# Substitutions in a minibinder against a bacterial pyridoxamine 5'-phosphate oxidase N-terminal domain-containing protein

The target was a bacterial pyridoxamine 5'-phosphate oxidase N-terminal domain-containing protein.

Target sequence: MDDELPHWTHGTVCILATGGEGPHAIPVSTAVRTSETRIVLALGARRGSLRRLREDPRVALTVLAAGDVAFTAHGTAQVVADPLPGLDGVVGVEINVERVSSHKRPTFSIADGVAWGWADDEARERDAAVRSALLTL

Starting binder sequence: SSFEEDLAFARRLLRRAEESGSEDDVRAFLLEALRVFNRGSKPRGDDPEERRVNALMDEALALRERIRAARQ

The two are predicted to dock like this:
Amino acid sequence: MDDELPHWTHGTVCILATGGEGPHAIPVSTAVRTSETRIVLALGARRGSLRRLREDPRVALTVLAAGDVAFTAHGTAQVVADPLPGLDGVVGVEINVERVSSHKRPTFSIADGVAWGWADDEARERDAAVRSALLTL
Amino acid sequence: SSFEEDLAFARRLLRRAEESGSEDDVRAFLLEALRVFNRGSKPRGDDPEERRVNALMDEALALRERIRAARQ
């Protein structure tokens, strides 16, 4: 791997791209960088992206975030927890990063990612539980 | 408690994990770091405090990789 996998803030909205029958992409906010070559994330068990990555493991994750973070990580994905510990209906997915494509250019900078928030404290606590389970992987 | 106090506590947990070589201790650190990171604020990307916590999380994850490799 020539380019280092950049860091991003927990909770950043990233775009997960999967293949199969054609291009498919969804937003995800649970992606965690666990090493220079490894990302883990959570998907609902019935998501189309999960079906697609089981059929064709090639995936990409695009990250645009504050601090001029702009890149796509390319790699292969596999299920590493089904279900994620303590979270029925939620699956843990690992991406083994094979290549990083920087999107940074001298003509612009990324000032911010997608602004979002939890609907209530229960949602915040469930998100925290998902992130805690992911960190055990 | 203040951010600096919370971070100091998290650093002690990381030091314990380094000394013990225990994945359970790494996990305890990671959970505390996540708690500090999520102090009721919406996620932000360019925050010096967040960068400091992320740096410690990277150290902990690197330690965990070494622990796992040693058990091969």

All structures and binding changes described here were computational predictions, not experimental observations.

## Trial 1: Pro43Ala

Pro43Ala left predicted binding essentially unchanged. In the starting design, Pro43 sat in the binder loop between helices 2 and 3 and only grazed the target's Trp116. The alanine variant could not be placed reliably on the target, so its contacts were unknown. The proline ring had probably contributed little, and the starting design remained the parent, the best design so far and the basis for the next trial.

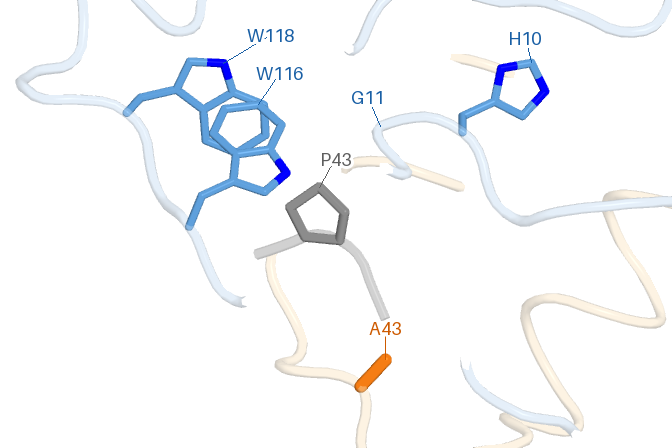
Pro43Ala laid onto the parent's pose, with the old side chain in gray, the new one in orange, and target residues His10, Gly11, Trp116 and Trp118 in blue. In every panel, a dashed line is a polar contact in that particular model; the description keeps to bonds found in a majority of the models.

## Trial 2: Pro43Phe

Pro43Phe greatly improved predicted binding. Where proline had hardly reached the target, phenylalanine lay against its Thr9, His10, Gly11, Thr12 and Trp116, and formed a backbone-to-backbone hydrogen bond with that tryptophan. A broad, flat ring can cover the surface left open by a glycine, and here it plausibly bridged two target segments that are distant in sequence.

Elsewhere, binder Asn54 gained a hydrogen bond to the backbone of target Trp8, and binder Glu65 met target Ser35. The improvement came even though binder Leu30 drew away from target Leu135 and binder Asp46 approached the similarly charged target Asp112. This variant became the parent.

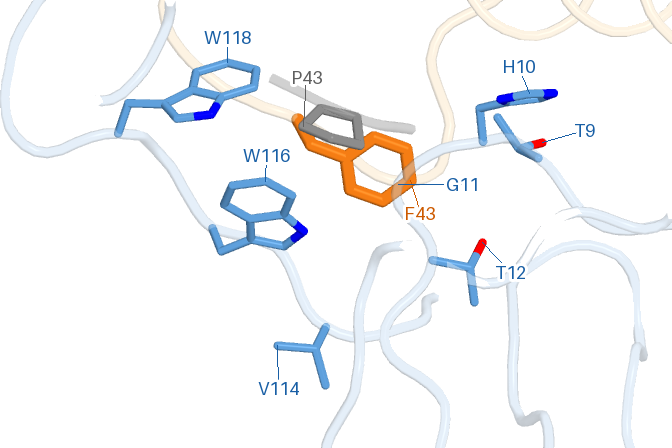
Pro43Phe with target residues Thr9 to Thr12, Val114, Trp116 and Trp118.

## Trial 3: Arg64Gln

Arg64Gln was predicted to be severely damaging. From binder helix 3, Arg64 had donated hydrogen bonds to the backbone of the target's Leu135 and Leu137, despite lying near the target's positively charged Arg38. No dependable binding pose emerged with glutamine. The shorter, neutral side chain may have been unable to keep those bonds, which would suggest that they were worth more than relief from charge repulsion. Arg64 was kept.

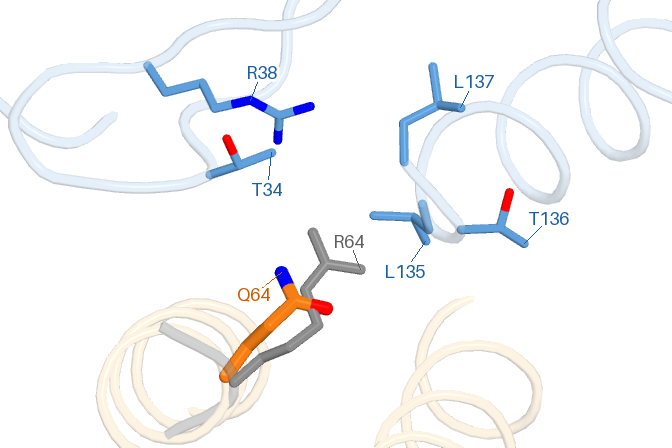
Arg64Gln laid onto the parent's pose, with target residues Thr34, Arg38 and Leu135 to Leu137.

## Trial 4: Glu65Asn

Glu65Asn was predicted to be tolerated, with no clear gain. The glutamate in binder helix 3 had rested against the target's Ser35, whereas asparagine hydrogen-bonded to the backbone of the adjacent Thr34. One modest contact apparently replaced another of similar value, and the parent stayed as it was.

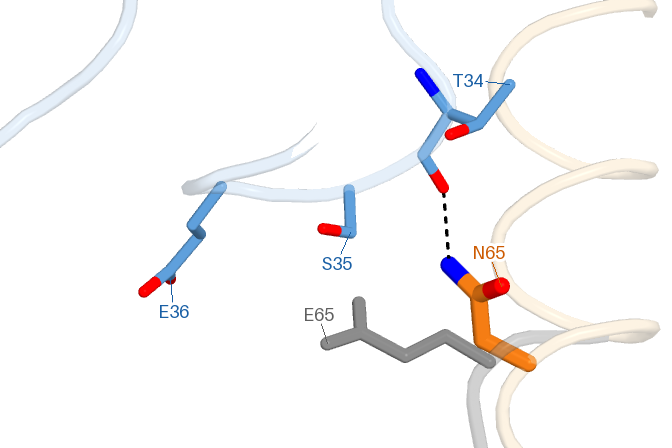
Glu65Asn beside target residues Thr34, Ser35 and Glu36.

## Trial 5: Phe43Trp + Asp58Gln

With Phe43Trp + Asp58Gln, predicted binding was about the same as the parent's. Tryptophan in the binder loop still covered the target's Thr9, His10, Gly11 and Trp116 and kept the backbone bond to Trp116, although it lost contact with Thr12. In helix 3, Gln58 stayed against target His7 without the hydrogen bond that aspartate had made.

Binder Phe37 also lost contact with target Thr9, and binder Asn54 lost its bond to target Trp8. The similar packing suggested that position 43 could accept another large aromatic ring, though opposing effects of the two substitutions could not be excluded. Neither was carried forward.

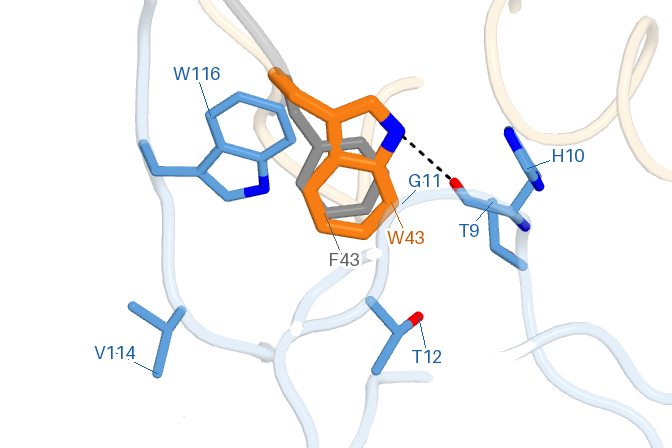
Phe43Trp with target residues Thr9 to Thr12, Val114 and Trp116.

## Trial 6: Leu31Asn + Gly40Tyr

Leu31Asn + Gly40Tyr reduced predicted binding. In binder helix 2, leucine's packing against target Ser132 gave way to a hydrogen bond from asparagine. In the loop, Gly40 had skimmed the target's Trp118 and Arg124, and tyrosine found no lasting contact.

Binder Phe43 picked up contact with target Trp118, and binder Leu61 with target Leu135, but the backbone bond between Phe43 and target Trp116 disappeared. Replacing a flexible glycine might have distorted the loop, or a polar contact might have been a poor exchange for leucine's nonpolar surface. The trial could not separate these possibilities, and both substitutions were dropped.

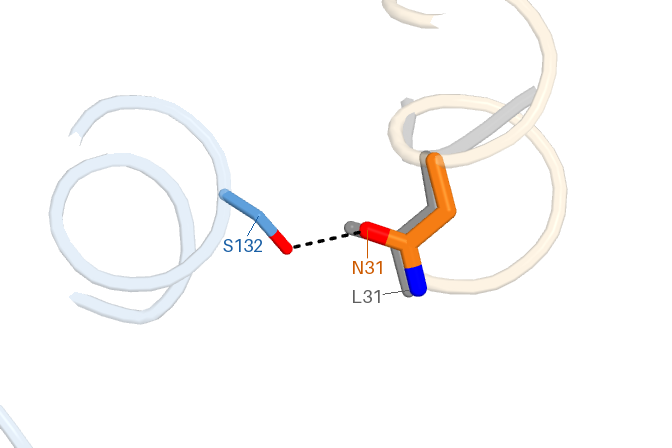
Leu31Asn next to target residue Ser132.

## Trial 7: Asp58Glu

Asp58Glu was predicted to be harmless but brought no benefit. Glutamate kept the negative charge in binder helix 3 and still touched target His7, but the longer side chain no longer hydrogen-bonded to it. As in trial 5, binder Phe37 and Asn54 lost their respective contacts with target Thr9 and Trp8, while this time binder Asn38 gained one with target Trp118. Both trials suggested that the hydrogen bond to His7 was dispensable. The parent retained Asp58.

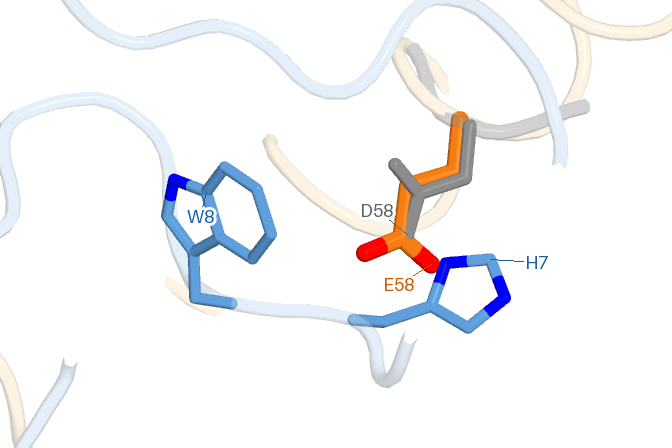
Asp58Glu with target residues His7 and Trp8.

## Trial 8: Asn38Met + Gly45Ser

Asn38Met + Gly45Ser was predicted to be advantageous. At the end of binder helix 2, Asn38 had only brushed the target's Trp118, Arg124 and Ala128. Methionine settled against Trp118, Asp127 and Ala128, and its backbone hydrogen-bonded to Arg124. Its flexible, nonpolar side chain probably suited the tryptophan ring and alanine methyl group better than a short amide did.

In the loop, Gly45 had made only slight contact with target Ala66. Serine's hydroxyl formed hydrogen bonds to the backbone of the target's Ala66 and Gly113, and both its side chain and its backbone bonded to target Asp112. Binder Arg68 also gained a bond to the backbone of target Thr136, while binder Phe37 lost contact with target Thr9. Either substitution or both could have produced the gain, and they entered the new parent together.

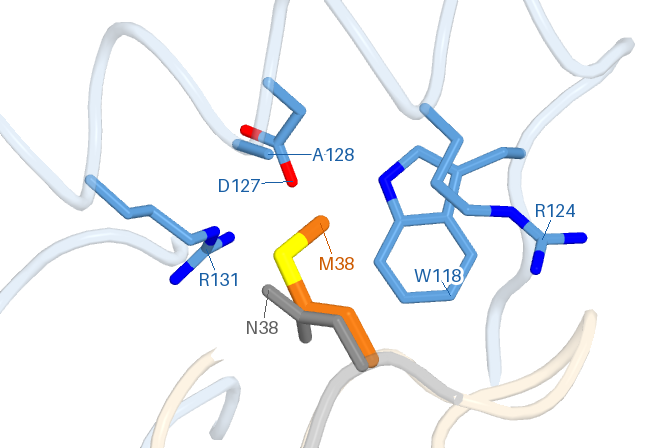
Asn38Met among target residues Trp118, Arg124, Asp127, Ala128 and Arg131.

## Trial 9: Leu30Glu

Leu30Glu sharply reduced predicted binding. Leu30, in binder helix 2, had been in only marginal contact with target Leu135, and the glutamate variant had no reliable pose. So small a contact did not explain so large a loss. A charge may have been costly beside that nonpolar target residue, or it may have disturbed packing between the binder's own helices. The leucine stayed.

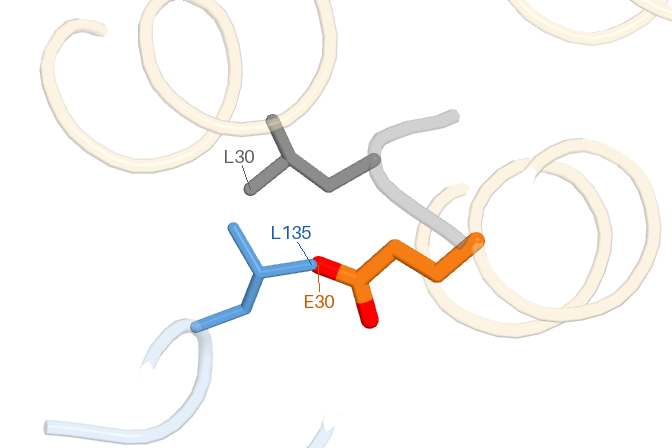
Leu30Glu near target residue Leu135.

## Trial 10: Arg39Gln + Lys42Arg

Arg39Gln + Lys42Arg, both in the binder loop, left predicted binding effectively unchanged. Arg39 had lightly touched target Arg124, and Gln39 hydrogen-bonded to it through the binder backbone, a contact that needs no particular side chain. Arg42, like the lysine before it, only skirted the target's Trp116, Gly117 and Trp118, adding a faint contact with Ala115. Both side chains appeared peripheral, and the pair was not adopted.

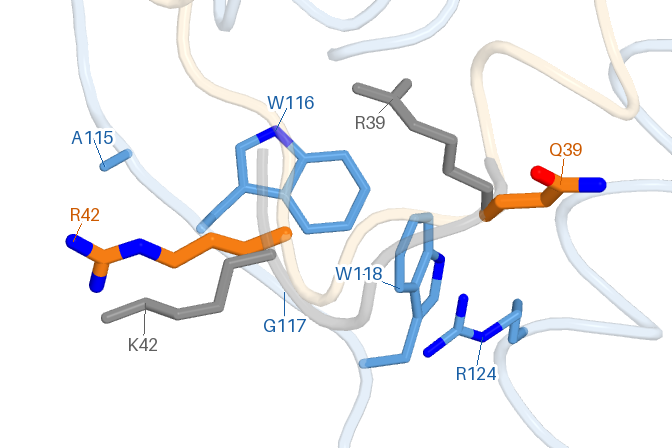
Arg39Gln + Lys42Arg with target residues Ala115 to Trp118 and Arg124.

## Trial 11: Phe43Met

Phe43Met was predicted to be very harmful. Of the target surface that phenylalanine had covered, methionine held only Thr9, through packing and a hydrogen bond from the binder backbone. The link to target Trp116 was gone and the binder shifted. Binder Met38 left the target's Trp118 and Asp127 for His10, which binder Phe37 no longer contacted.

New contacts from binder Asn54 to target His7, and a salt bridge from binder Asp58 to target Arg33, did not compensate. Hydrophobicity alone seemed insufficient at position 43, where a flat aromatic face probably helped fix the whole pose. Phe43 was retained.

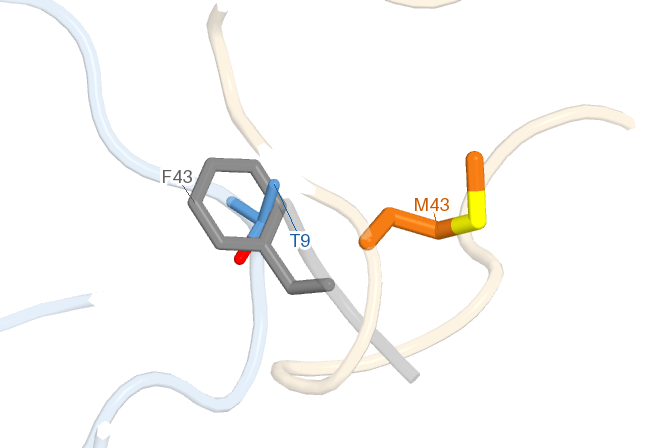
Phe43Met with target residue Thr9, the parent binder laid onto the new pose.

## Trial 12: Phe43Asp + Leu61Gln

For Phe43Asp + Leu61Gln, predicted binding was greatly reduced. The loop lost the ring that had spanned the target's Thr9 to Thr12 and Trp116. Helix 3 lost a leucine in light contact with the target's His10, Val32, Arg33 and Thr34. The variant could not be positioned with confidence. A small, charged aspartate was a likely cause given the other results at position 43, but Leu61Gln was never tested alone and may have contributed. Both were discarded.

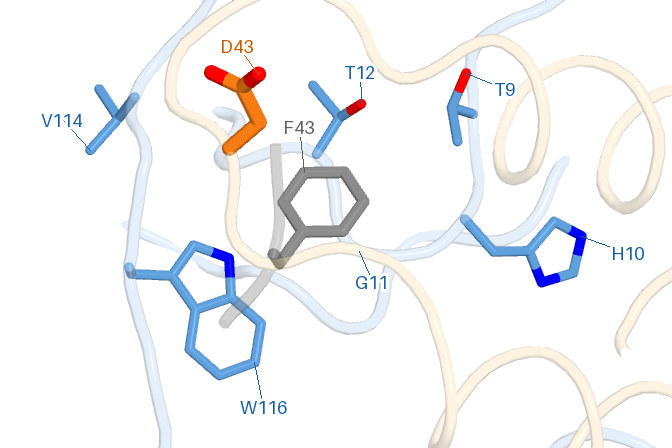
Phe43Asp laid onto the parent's pose, with target residues Thr9 to Thr12, Val114 and Trp116.

## Trial 13: Lys42Pro

Lys42Pro was predicted to be highly damaging. The lysine had made only glancing contact with the target's Trp116 to Trp118, and the proline variant gave no trustworthy pose. Since arginine had been tolerated here in trial 10, the cause may have been backbone geometry. Proline restricts the main chain and removes its amide hydrogen, which could have kept the neighbouring binder Phe43 from seating. Loss of the positive charge was another possibility. The parent kept Lys42.

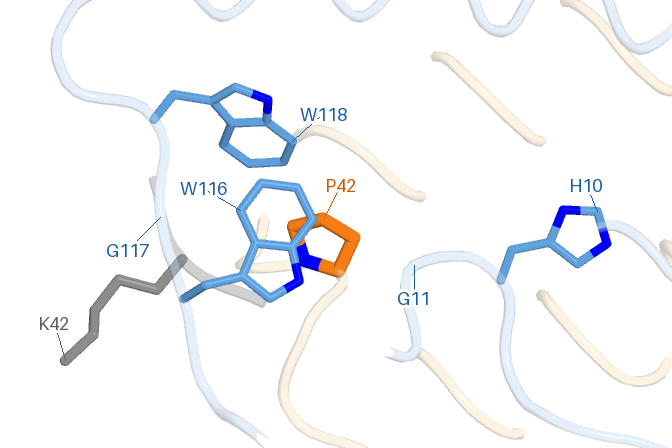
Lys42Pro laid onto the parent's pose, with target residues His10, Gly11 and Trp116 to Trp118.

## Trial 14: Arg27Ala

Arg27Ala was predicted to be tolerated, performing about as well as the parent. The arginine in binder helix 2 had leaned against target Thr136, and alanine made no consistent target contact. A long, flexible side chain can touch the target while contributing little, as seemed to be the case here. The substitution was not carried forward.

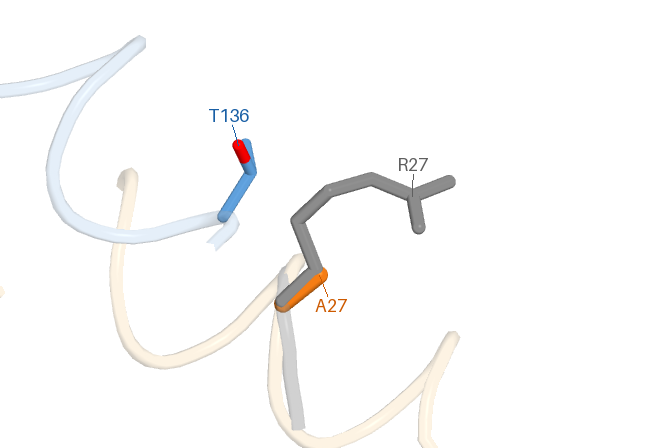
Arg27Ala beside target residue Thr136.

## Trial 15: Asn54Ser

Asn54Ser was predicted to be helpful. In binder helix 3, asparagine had contacted target Thr9 and hydrogen-bonded to the backbone of the target's Trp8 and His10. Serine gave up the Trp8 bond, kept the other contacts and added packing against His10.

Nearby, the backbone of binder Ser45 gained a hydrogen bond to target Thr9, and binder Asp58 gained one to target His10. The smaller polar side chain may have let this target segment nestle closer, so that some of the benefit arose at other positions. This variant became the parent.

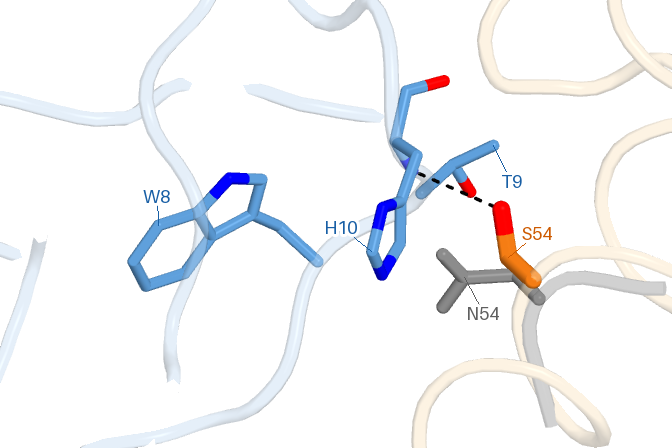
Asn54Ser with target residues Trp8, Thr9 and His10.

## Trial 16: Asp46Glu

After Asp46Glu, predicted binding was much the same. The aspartate in the binder loop had lain against target Asp112, bringing two negative charges together. Glutamate preserved both the contact and the likely repulsion, while the backbones of binder Glu46 and Ser45 gained hydrogen bonds to Asp112. Those bonds brought no clear advantage, and the trial did not test removing the charge. Asp46 remained.

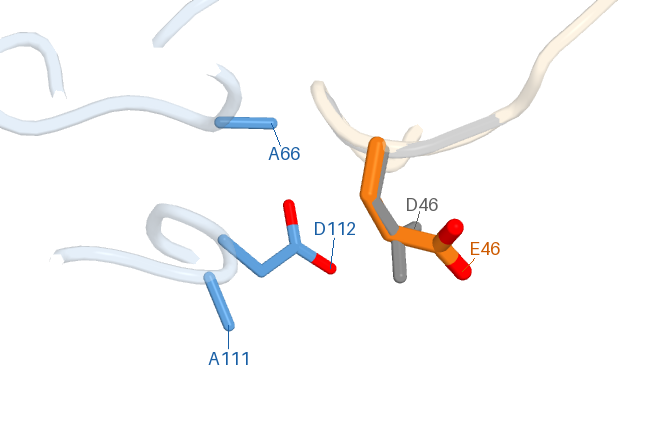
Asp46Glu with target residues Ala66, Ala111 and Asp112.

## The final design and what the predictions favored

The best design was the variant from trial 15, carrying Asn38Met + Pro43Phe + Gly45Ser + Asn54Ser. Its predicted binding was greatly improved over the start, and its interface was modelled with confidence.

Final binder sequence: SSFEEDLAFARRLLRRAEESGSEDDVRAFLLEALRVFMRGSKFRSDDPEERRVSALMDEALALRERIRAARQ

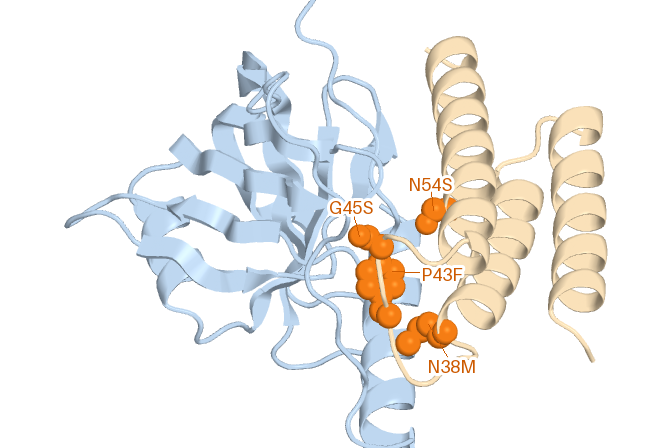
The whole final complex, with the target in pale blue, the binder in pale orange and the side chains that differ from the start as orange spheres.

Above all, the predictions favored a large aromatic residue at binder position 43, lying across the target's Thr9 to Thr12 and Trp116 with a backbone bond to that tryptophan. They also favored a small polar serine at 54, beside target Thr9 and His10. Nonpolar Met38 against target Trp118 and Ala128, and hydrogen-bonding Ser45 near target Ala66, Asp112 and Gly113, were supported only as a pair.

Along the target's Arg131 to Leu137, the preferred design kept binder Leu31 and Leu34 for packing, Leu30 close by, and Arg64 and Arg68 as long hydrogen-bond donors to the target backbone. Binder Phe37 and Met57 lay against target His10. Of these residues, only Leu30 and Arg64 were tested individually. Binder positions 27, 39, 46, 58 and 65 accepted the substitutions tried without clear gain.

The predictions argued against a nonaromatic residue at 43, proline at 42, glutamate at 30, glutamine at 64, and the combination Leu31Asn + Gly40Tyr. They favored caution even where a residue scarcely reached the target, since it might support the binder's fold or position the loop's aromatic anchor.